The target is the Activator of Hsp90 ATPase homologue 1/2-like C-terminal domain-containing protein from Bacteroidota.

Target sequence: MTQIQVTANIQASIQQVWDCWTQAEHVKHWNFASEDWHCPEAQNTLKEGKEFHYTMAAKDGSFSFDFWGTFTQIDPLKNLEITLGDGRRVSVQFVTEGEGVWVKESFEPESQNPEEMQKMGWQMILDNFKKYVESIS

Starting binder sequence: LTELDKLIFENALEKAKKFGDEVYEEVKEAIEKNERRKEIKKAIKNVFEKHGALTPKLLRYLFYPPYAF

A model of the two together, with the target as the first chain:
């Protein structure tokens, strides 16, 4: 199964990066690729076998949907393994390097859109995560 | 328009092919005649809606960059 990887180097402590990725209150601030979208609701239970549910919504009210999945493995401060609601797997690695943290996110692509477009979208969200974390650190 | 915007609109045009030549040409015209992102998106949605093709599934994948793209 082919996976696509996006990465970012985040100038913040590993604890701050982990907290911002895993706490629903933080997720609402970064989980969108562009300013015409927002994440108005987020819920999760950060425990193996439990779910997260993030509402992804266009700001003009034209569309929204539930981006959800199950945490299949949690290695605190190091790794998350996830199965999305449609069965696609996602892996998120956190690698401390010097004063920064590399976040390496790998995902199985869906079949409705070109992989290049999917990679750009996931990278833009990750870049927004970087921007958010660094703004509060 | 960003590079992602261009890919999104090219992809919308590709999806329009599946609904026939008329839908395809109308989506192509919508992209060519408008310059602003919001106006292009609105025009494309109107074409699909006019032809009865704007389903929740299509809408989810049409302009959605947050993680499918």

All structures and outcomes here are computed, from an assessment of the predicted interface, rather than measured.

In the first round, p.Lys57Ser/p.Arg60Tyr/p.Tyr67Ser/p.Ala68Leu gives a poorer predicted binder than the starting design, which remains the current lead. The variant cannot be placed reliably on the target. In the lead, Tyr67 of the binder's C-terminal loop lies against target Met56, Phe65, Phe67, Trp122 and Ile125. Serine could cover little of this hydrophobic patch, a plausible cost, although the other mutations may contribute.

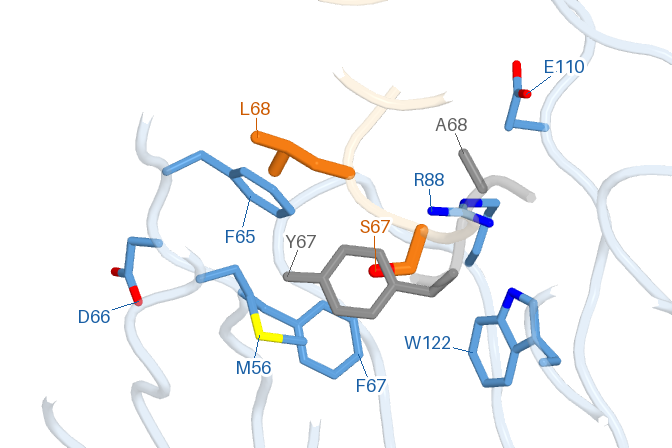
The p.Tyr67Ser/p.Ala68Leu sites near target Met56, Phe65, Phe67 and Trp122, with old side chains gray, new ones orange and target residues blue. Each close-up shows one of several predicted models, with close polar atoms joined by dashes; the text counts only contacts that most of the models share.

With p.Tyr61Trp/p.Tyr64Ala/p.Tyr67Lys/p.Ala68Gly, predicted binding is about the same, and the lead stands. Binder positions 61 and 64 keep only glancing contacts. Binder Lys67, however, rests on target Phe67, Trp122 and Ile125 and forms a salt bridge with target Glu105. Lysine combines a hydrocarbon stem with a charged tip, which may offset the lost aromatic packing.

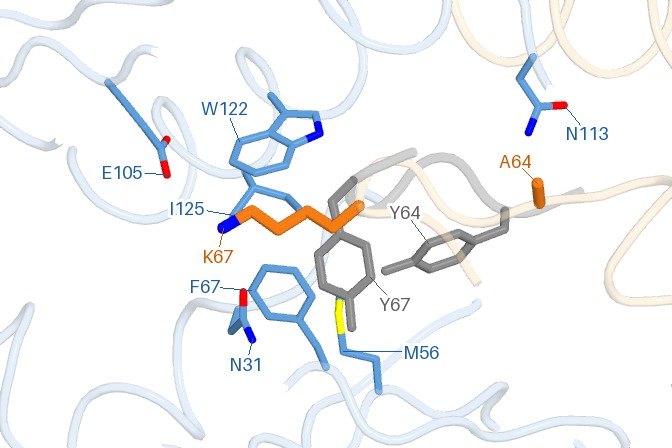
The p.Tyr64Ala/p.Tyr67Lys sites with target Phe67, Glu105, Asn113 and Trp122.

Next, p.Leu4Phe/p.Leu7Val/p.Tyr67Gln yields a better predicted binder and becomes the current lead. On the binder's first helix, the broader Phe4 reaches target Gly121 as well as Met120 and Met124, while Val7 keeps target Met117 and Met120 but leaves Glu116. Flexible methionines generally accommodate such nonpolar groups well. Binder Gln67 covers less than tyrosine did, but the pose shifts and binder Tyr64 gains a hydrogen bond to target Trp122. No single mutation can be credited.

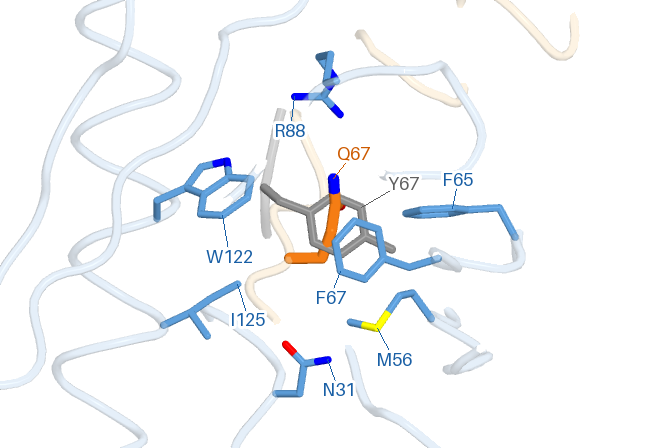
The p.Tyr67Gln site with target Met56, Phe65, Phe67 and Trp122.

The variant p.Lys15Ala/p.Arg60Lys/p.Pro66Glu is a far poorer predicted binder, with no dependable placement. Alanine cannot reproduce the hydrogen bonds from binder Lys15 to target Asn113 and the Gln112 backbone. Glutamate also brings a charge to where binder Pro66 meets the nonpolar target residues Ala33 and Ile125. Either change could be costly.

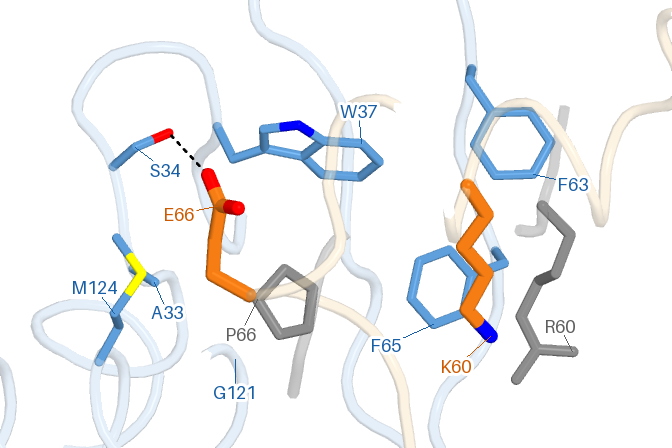
The p.Arg60Lys/p.Pro66Glu sites with target Ala33, Trp37, Phe63 and Phe65.

Introducing p.Asn11Tyr/p.Phe69Leu also makes a much poorer predicted binder, and its position on the target is uncertain. In the lead, binder Asn11 hydrogen-bonds to target Asn113, while the terminal Phe69 sits among target Trp21, Phe52, Tyr54, Phe67 and Ile82. Tyrosine may be too long to preserve that bond, and leucine may fit the aromatic cluster less well.

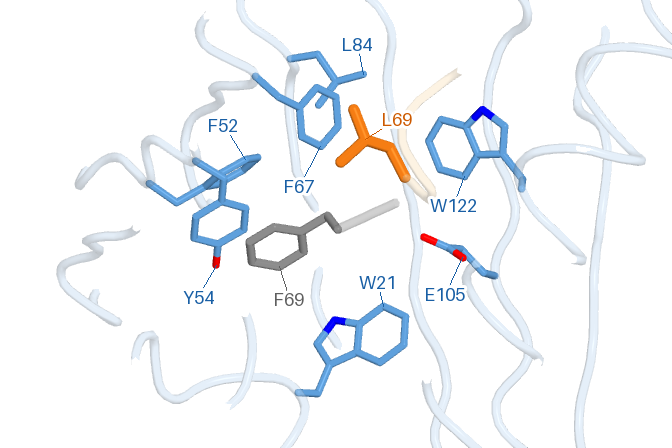
The p.Phe69Leu site, with the variant laid onto the earlier pose, near target Trp21, Phe52, Tyr54 and Phe67.

The pair p.Val7Leu/p.Pro65Phe produces a poorer predicted binder. In the binder's loop, Phe65 adds target Met56 and Ile125 to the proline's partners, Trp37 and Phe65. Yet the pose moves: binder Leu7 trades target Met117 for Glu116, and binder Tyr61 loses its backbone hydrogen bond to target Asn113. Extra local packing apparently fails to repay the disturbance elsewhere.

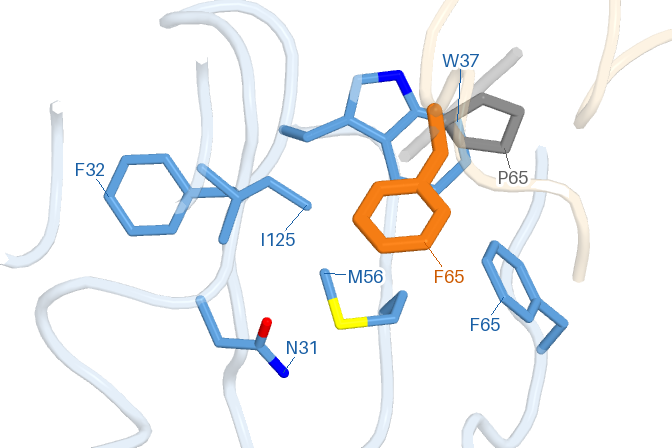
The p.Pro65Phe site with target Trp37, Met56, Phe65 and Ile125.

In the seventh round, p.Lys45Ile/p.Phe69Gln gives a far better predicted binder, and both mutations are carried forward. Binder Gln69 leaves the aromatic cluster to lie against target Phe67 and Asp86 and hydrogen-bond to the Trp68 backbone, a setting suited to an amide. On the binder's third helix, Ile45 gives up the lysine's salt bridge to target Asp60 and hydrogen bond to Ser62. The binder resettles, bringing its Tyr64 onto target Trp37, Met56 and Phe65. This new seating may explain the gain, but the two mutations are not tested separately.

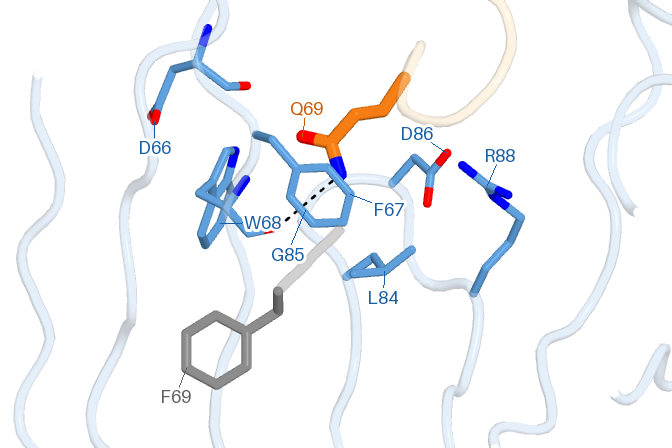
The p.Phe69Gln site, with the old binder laid onto the new pose, near target Phe67, Trp68 and Asp86.

Against this lead, p.Phe4Leu/p.Val7Leu/p.Val23Ile/p.Gln67Tyr is a poorer predicted binder. Binder Tyr67 adds hydrogen bonds to the backbone of target Asn31 and Phe32, and binder Ile23 makes no lasting contact. Meanwhile binder Leu4 loses target Gly121, and binder Leu7 again meets target Glu116. The result hints that phenylalanine and valine suit the target's methionine-rich helix better than two leucines.

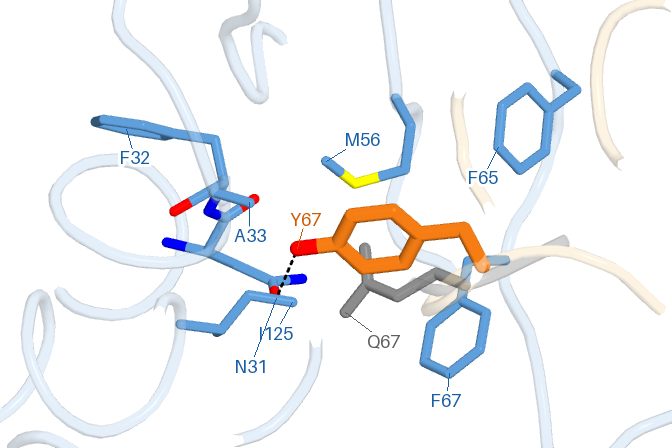
The p.Gln67Tyr site with target Asn31, Phe32, Met56 and Phe67.

With p.Gln67Glu/p.Ala68Leu, the design becomes a far poorer predicted binder. In the lead, binder Gln67 hydrogen-bonds to target Asn31 and lies on the hydrophobic patch; glutamate touches only target Gly121. In the shifted pose, binder Leu68 takes over target Met56 and Ile125 but lacks the alanine's backbone hydrogen bond to target Arg88. The cost of burying a carboxylate may drive this rearrangement.

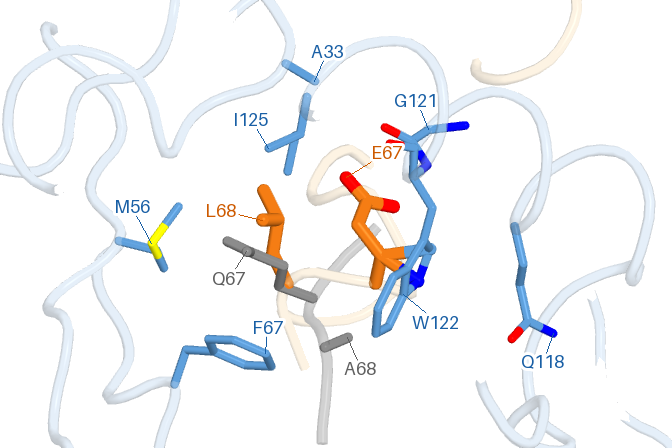
The p.Gln67Glu/p.Ala68Leu sites with target Met56, Phe67, Gly121 and Ile125.

The combination p.Lys15His/p.Arg60Met/p.Tyr61Asn/p.Pro66Val is a much poorer predicted binder and yields no trustworthy complex. It replaces binder Lys15 and Tyr61, which both hold the target loop around Gln112 and Asn113. Histidine lacks lysine's reach and asparagine lacks tyrosine's broad face, so a weakened grip on that loop is a reasonable inference.

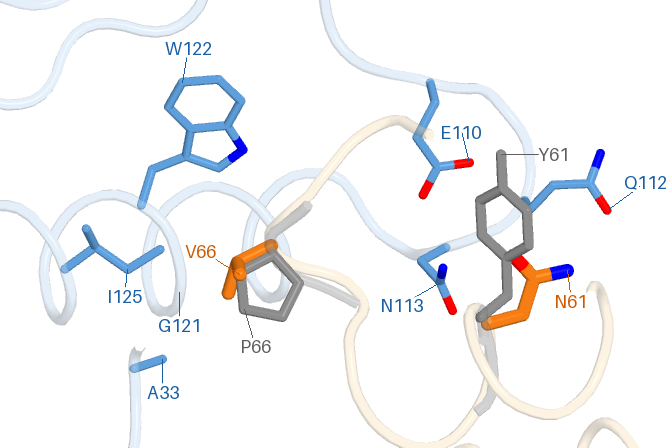
The p.Tyr61Asn/p.Pro66Val sites with target Glu110, Gln112, Asn113 and Trp122.

Next, p.Glu49Lys/p.Arg60Met/p.Gln67Tyr leaves predicted binding essentially unchanged and is not kept. Binder Lys49 has no stable partner on the target. On the binder's fourth helix, Met60 touches target Phe63 as well as Phe65, and in its loop Tyr67 again bonds to the backbone of target Asn31 and Phe32. Binder Tyr64 loses target Met56, but the contacts do not clearly explain why the additions bring no benefit.

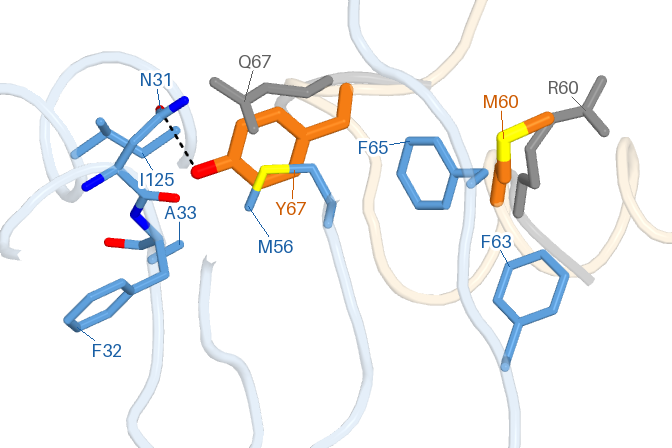
The p.Arg60Met/p.Gln67Tyr sites with target Asn31, Phe32, Phe63 and Phe65.

In the twelfth round, p.Phe4Val/p.Arg37Asn/p.Leu59Ile/p.Gln69Lys makes a far poorer predicted binder whose pose is unresolved. Valine offers the target's methionines less surface than binder Phe4, and lysine may not reproduce the bond from binder Gln69 to the target Trp68 backbone. Binder Arg37 and Leu59 also touch the target in the lead, at Asp36 and Phe63 respectively, so the loss cannot be localized.

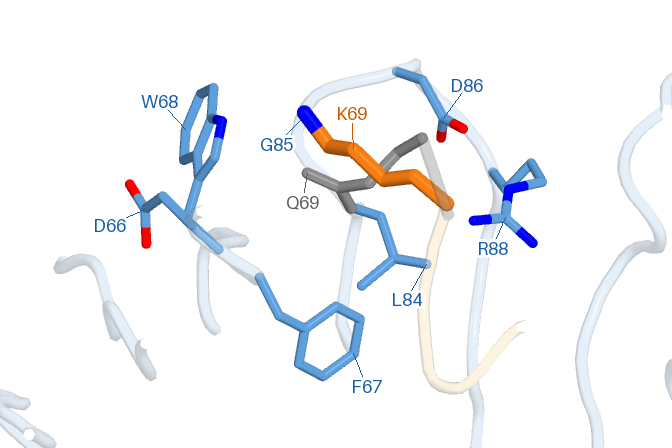
The p.Gln69Lys site with target Phe67, Trp68, Asp86 and Arg88.

The mutations p.Phe63Leu/p.Tyr64Phe/p.Ala68Phe/p.Gln69Phe together give a much poorer predicted binder, again without a reliable placement. They remove the hydroxyl of binder Tyr64 and the amide of binder Gln69, which bond to the target backbone at Ala33 and Trp68 respectively. These directional interactions may position the loop in a way that added hydrophobic bulk cannot.

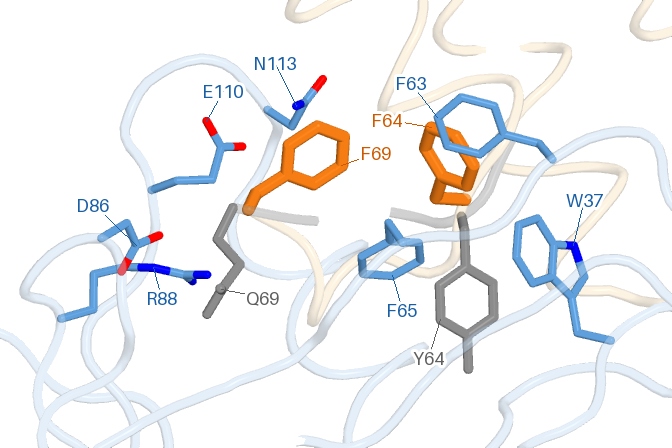
The p.Tyr64Phe/p.Gln69Phe sites with target Trp37, Phe63, Phe65 and Asp86.

Introducing p.Tyr61Ile/p.Tyr64Phe/p.Gln69Pro results in a far poorer predicted binder. Binder Ile61 retains only target Gln112, and binder Phe64 moves from target Trp37, Met56 and Phe65 to Asn113, Met117 and Gln118. Binder Pro69 has no donor for the target Trp68 backbone. Each mutated position loses its hydrogen bonding, which probably contributes to the decline.

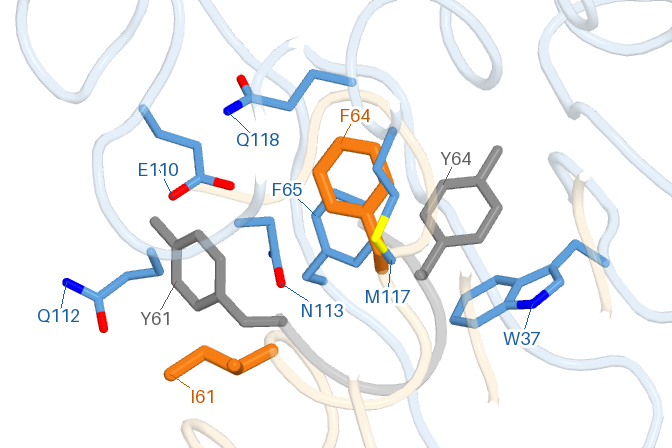
The p.Tyr61Ile/p.Tyr64Phe sites with target Trp37, Gln112, Asn113 and Met117.

The pair p.Pro56Glu/p.Arg60Met is a poorer predicted binder. Both new side chains on the binder's fourth helix lean on target Phe63, while binder positions 60 and 67 lose touch with target Phe65. Uncovering that ring may cost more than covering its neighbour returns.

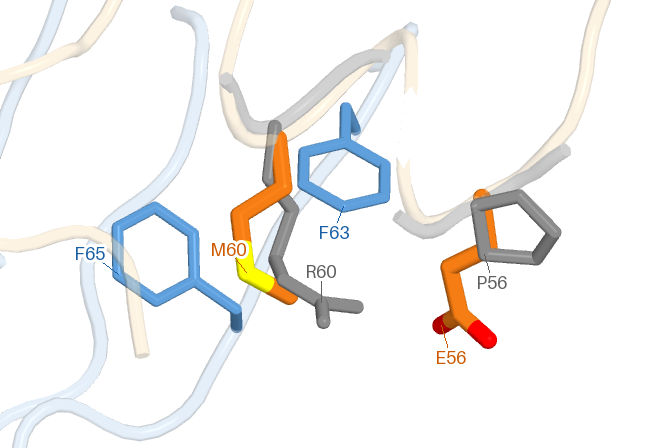
The p.Pro56Glu/p.Arg60Met sites with target Phe63 and Phe65.

With p.Leu59Phe/p.Tyr64Phe/p.Pro66Phe/p.Gln69Phe, the result is a far poorer predicted binder. Every new ring finds target surface, with binder Phe69 spreading over target Phe67, Trp68, Gly85 and Asp86. However, the loop's hydrogen bonds to target Asn31, Ala33, Trp68 and Trp122 disappear. Nonpolar contact seems an inadequate substitute for these polar anchors.

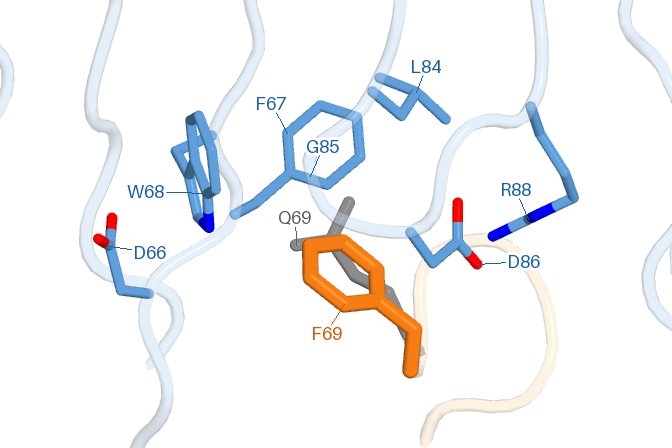
The p.Gln69Phe site with target Phe67, Trp68, Gly85 and Asp86.

The variant p.Phe4Ser/p.Val7Thr/p.Tyr61Met/p.Pro66Leu is a much poorer predicted binder, and no convincing pose emerges. Small hydroxyl-bearing residues replace the binder side chains that cover target Met117, Met120 and Met124, probably a poor match for that greasy surface. Losing the binder's Tyr61 ring beside target Glu110 and Gln112 may add to the damage.

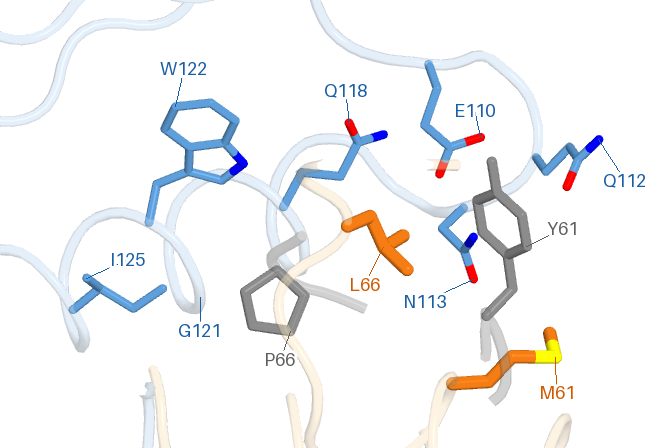
The p.Tyr61Met/p.Pro66Leu sites with target Glu110, Gln112, Gly121 and Trp122.

In the eighteenth round, p.Pro56Glu/p.Arg60Met/p.Pro66Val/p.Gln67Tyr gives a better predicted binder and takes the lead. Binder Glu56 touches target Phe63, and binder Met60 spans target Phe63 and Phe65. Binder Val66 gives up a backbone hydrogen bond to target Trp122 but adds packing against Ala33 and Ile125, while binder Tyr67 covers the hydrophobic patch, Trp122 included. Each of these mutations has already appeared in a variant that brought no improvement, so their value seems to depend on context. Valine may let the loop seat the tyrosine differently, though no variant isolates that effect.

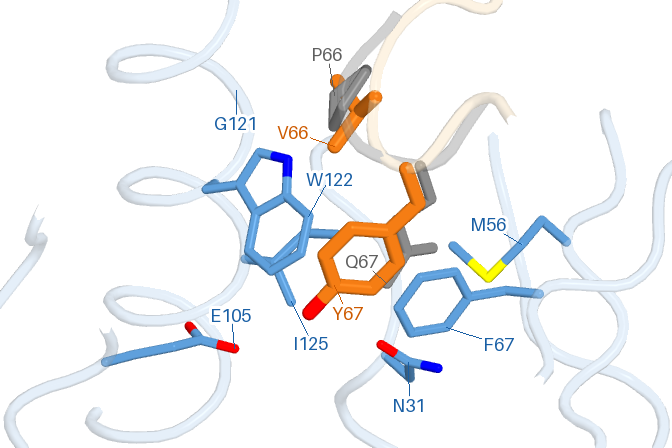
The p.Pro66Val/p.Gln67Tyr sites with target Met56, Phe67, Gly121, Trp122 and Ile125.

This design is the best overall, a far better predicted binder than the start, with a confidently modelled interface. It carries p.Leu4Phe/p.Leu7Val/p.Lys45Ile/p.Pro56Glu/p.Arg60Met/p.Pro66Val/p.Phe69Gln, with position 67 restored to tyrosine.

Final binder sequence: LTEFDKVIFENALEKAKKFGDEVYEEVKEAIEKNERRKEIKKAIINVFEKHGALTEKLLMYLFYPVYAQ

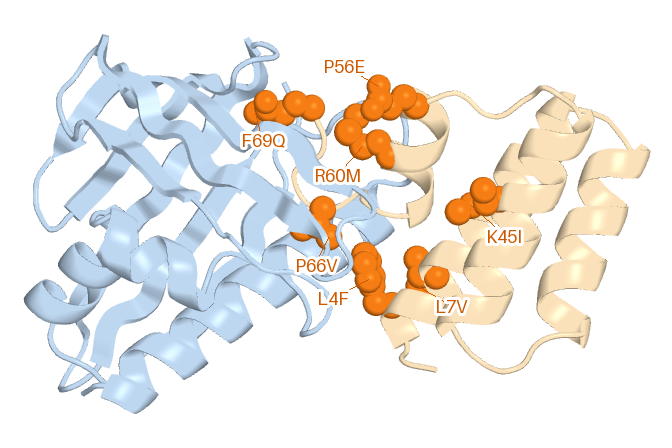
The final complex, with the target pale blue, the binder pale orange and side chains that differ from the start as orange spheres.

The predictions favor a binder that combines fitted hydrophobic packing with specific polar anchors, although each preference is inferred from grouped mutations. On the binder's first helix, an aromatic Phe4 and a compact Val7 cover the target's methionines, while the polar Asn11 and Lys15 hydrogen-bond to the target loop around Asn113. On its fourth helix, Tyr61 lays a ring against that same loop, and the nonpolar Leu59 and Met60 cover target Phe63 and Phe65 between them.

In the binder's terminal loop, the predictions favor tyrosine at 64 beside target Trp37, modest nonpolar residues at 65 and 66, a small residue at 68, and glutamine at 69 to bond with the target Trp68 backbone. Binder position 67 needs enough length to reach the hydrophobic patch around target Phe67, with tyrosine or glutamine preferred according to the rest of the design. The changes to avoid are acidic residues at 66 or 67, small polar residues facing the methionines, loss of the hydrogen bonds to target Asn113, and phenylalanines in place of the loop's hydrogen-bonding side chains.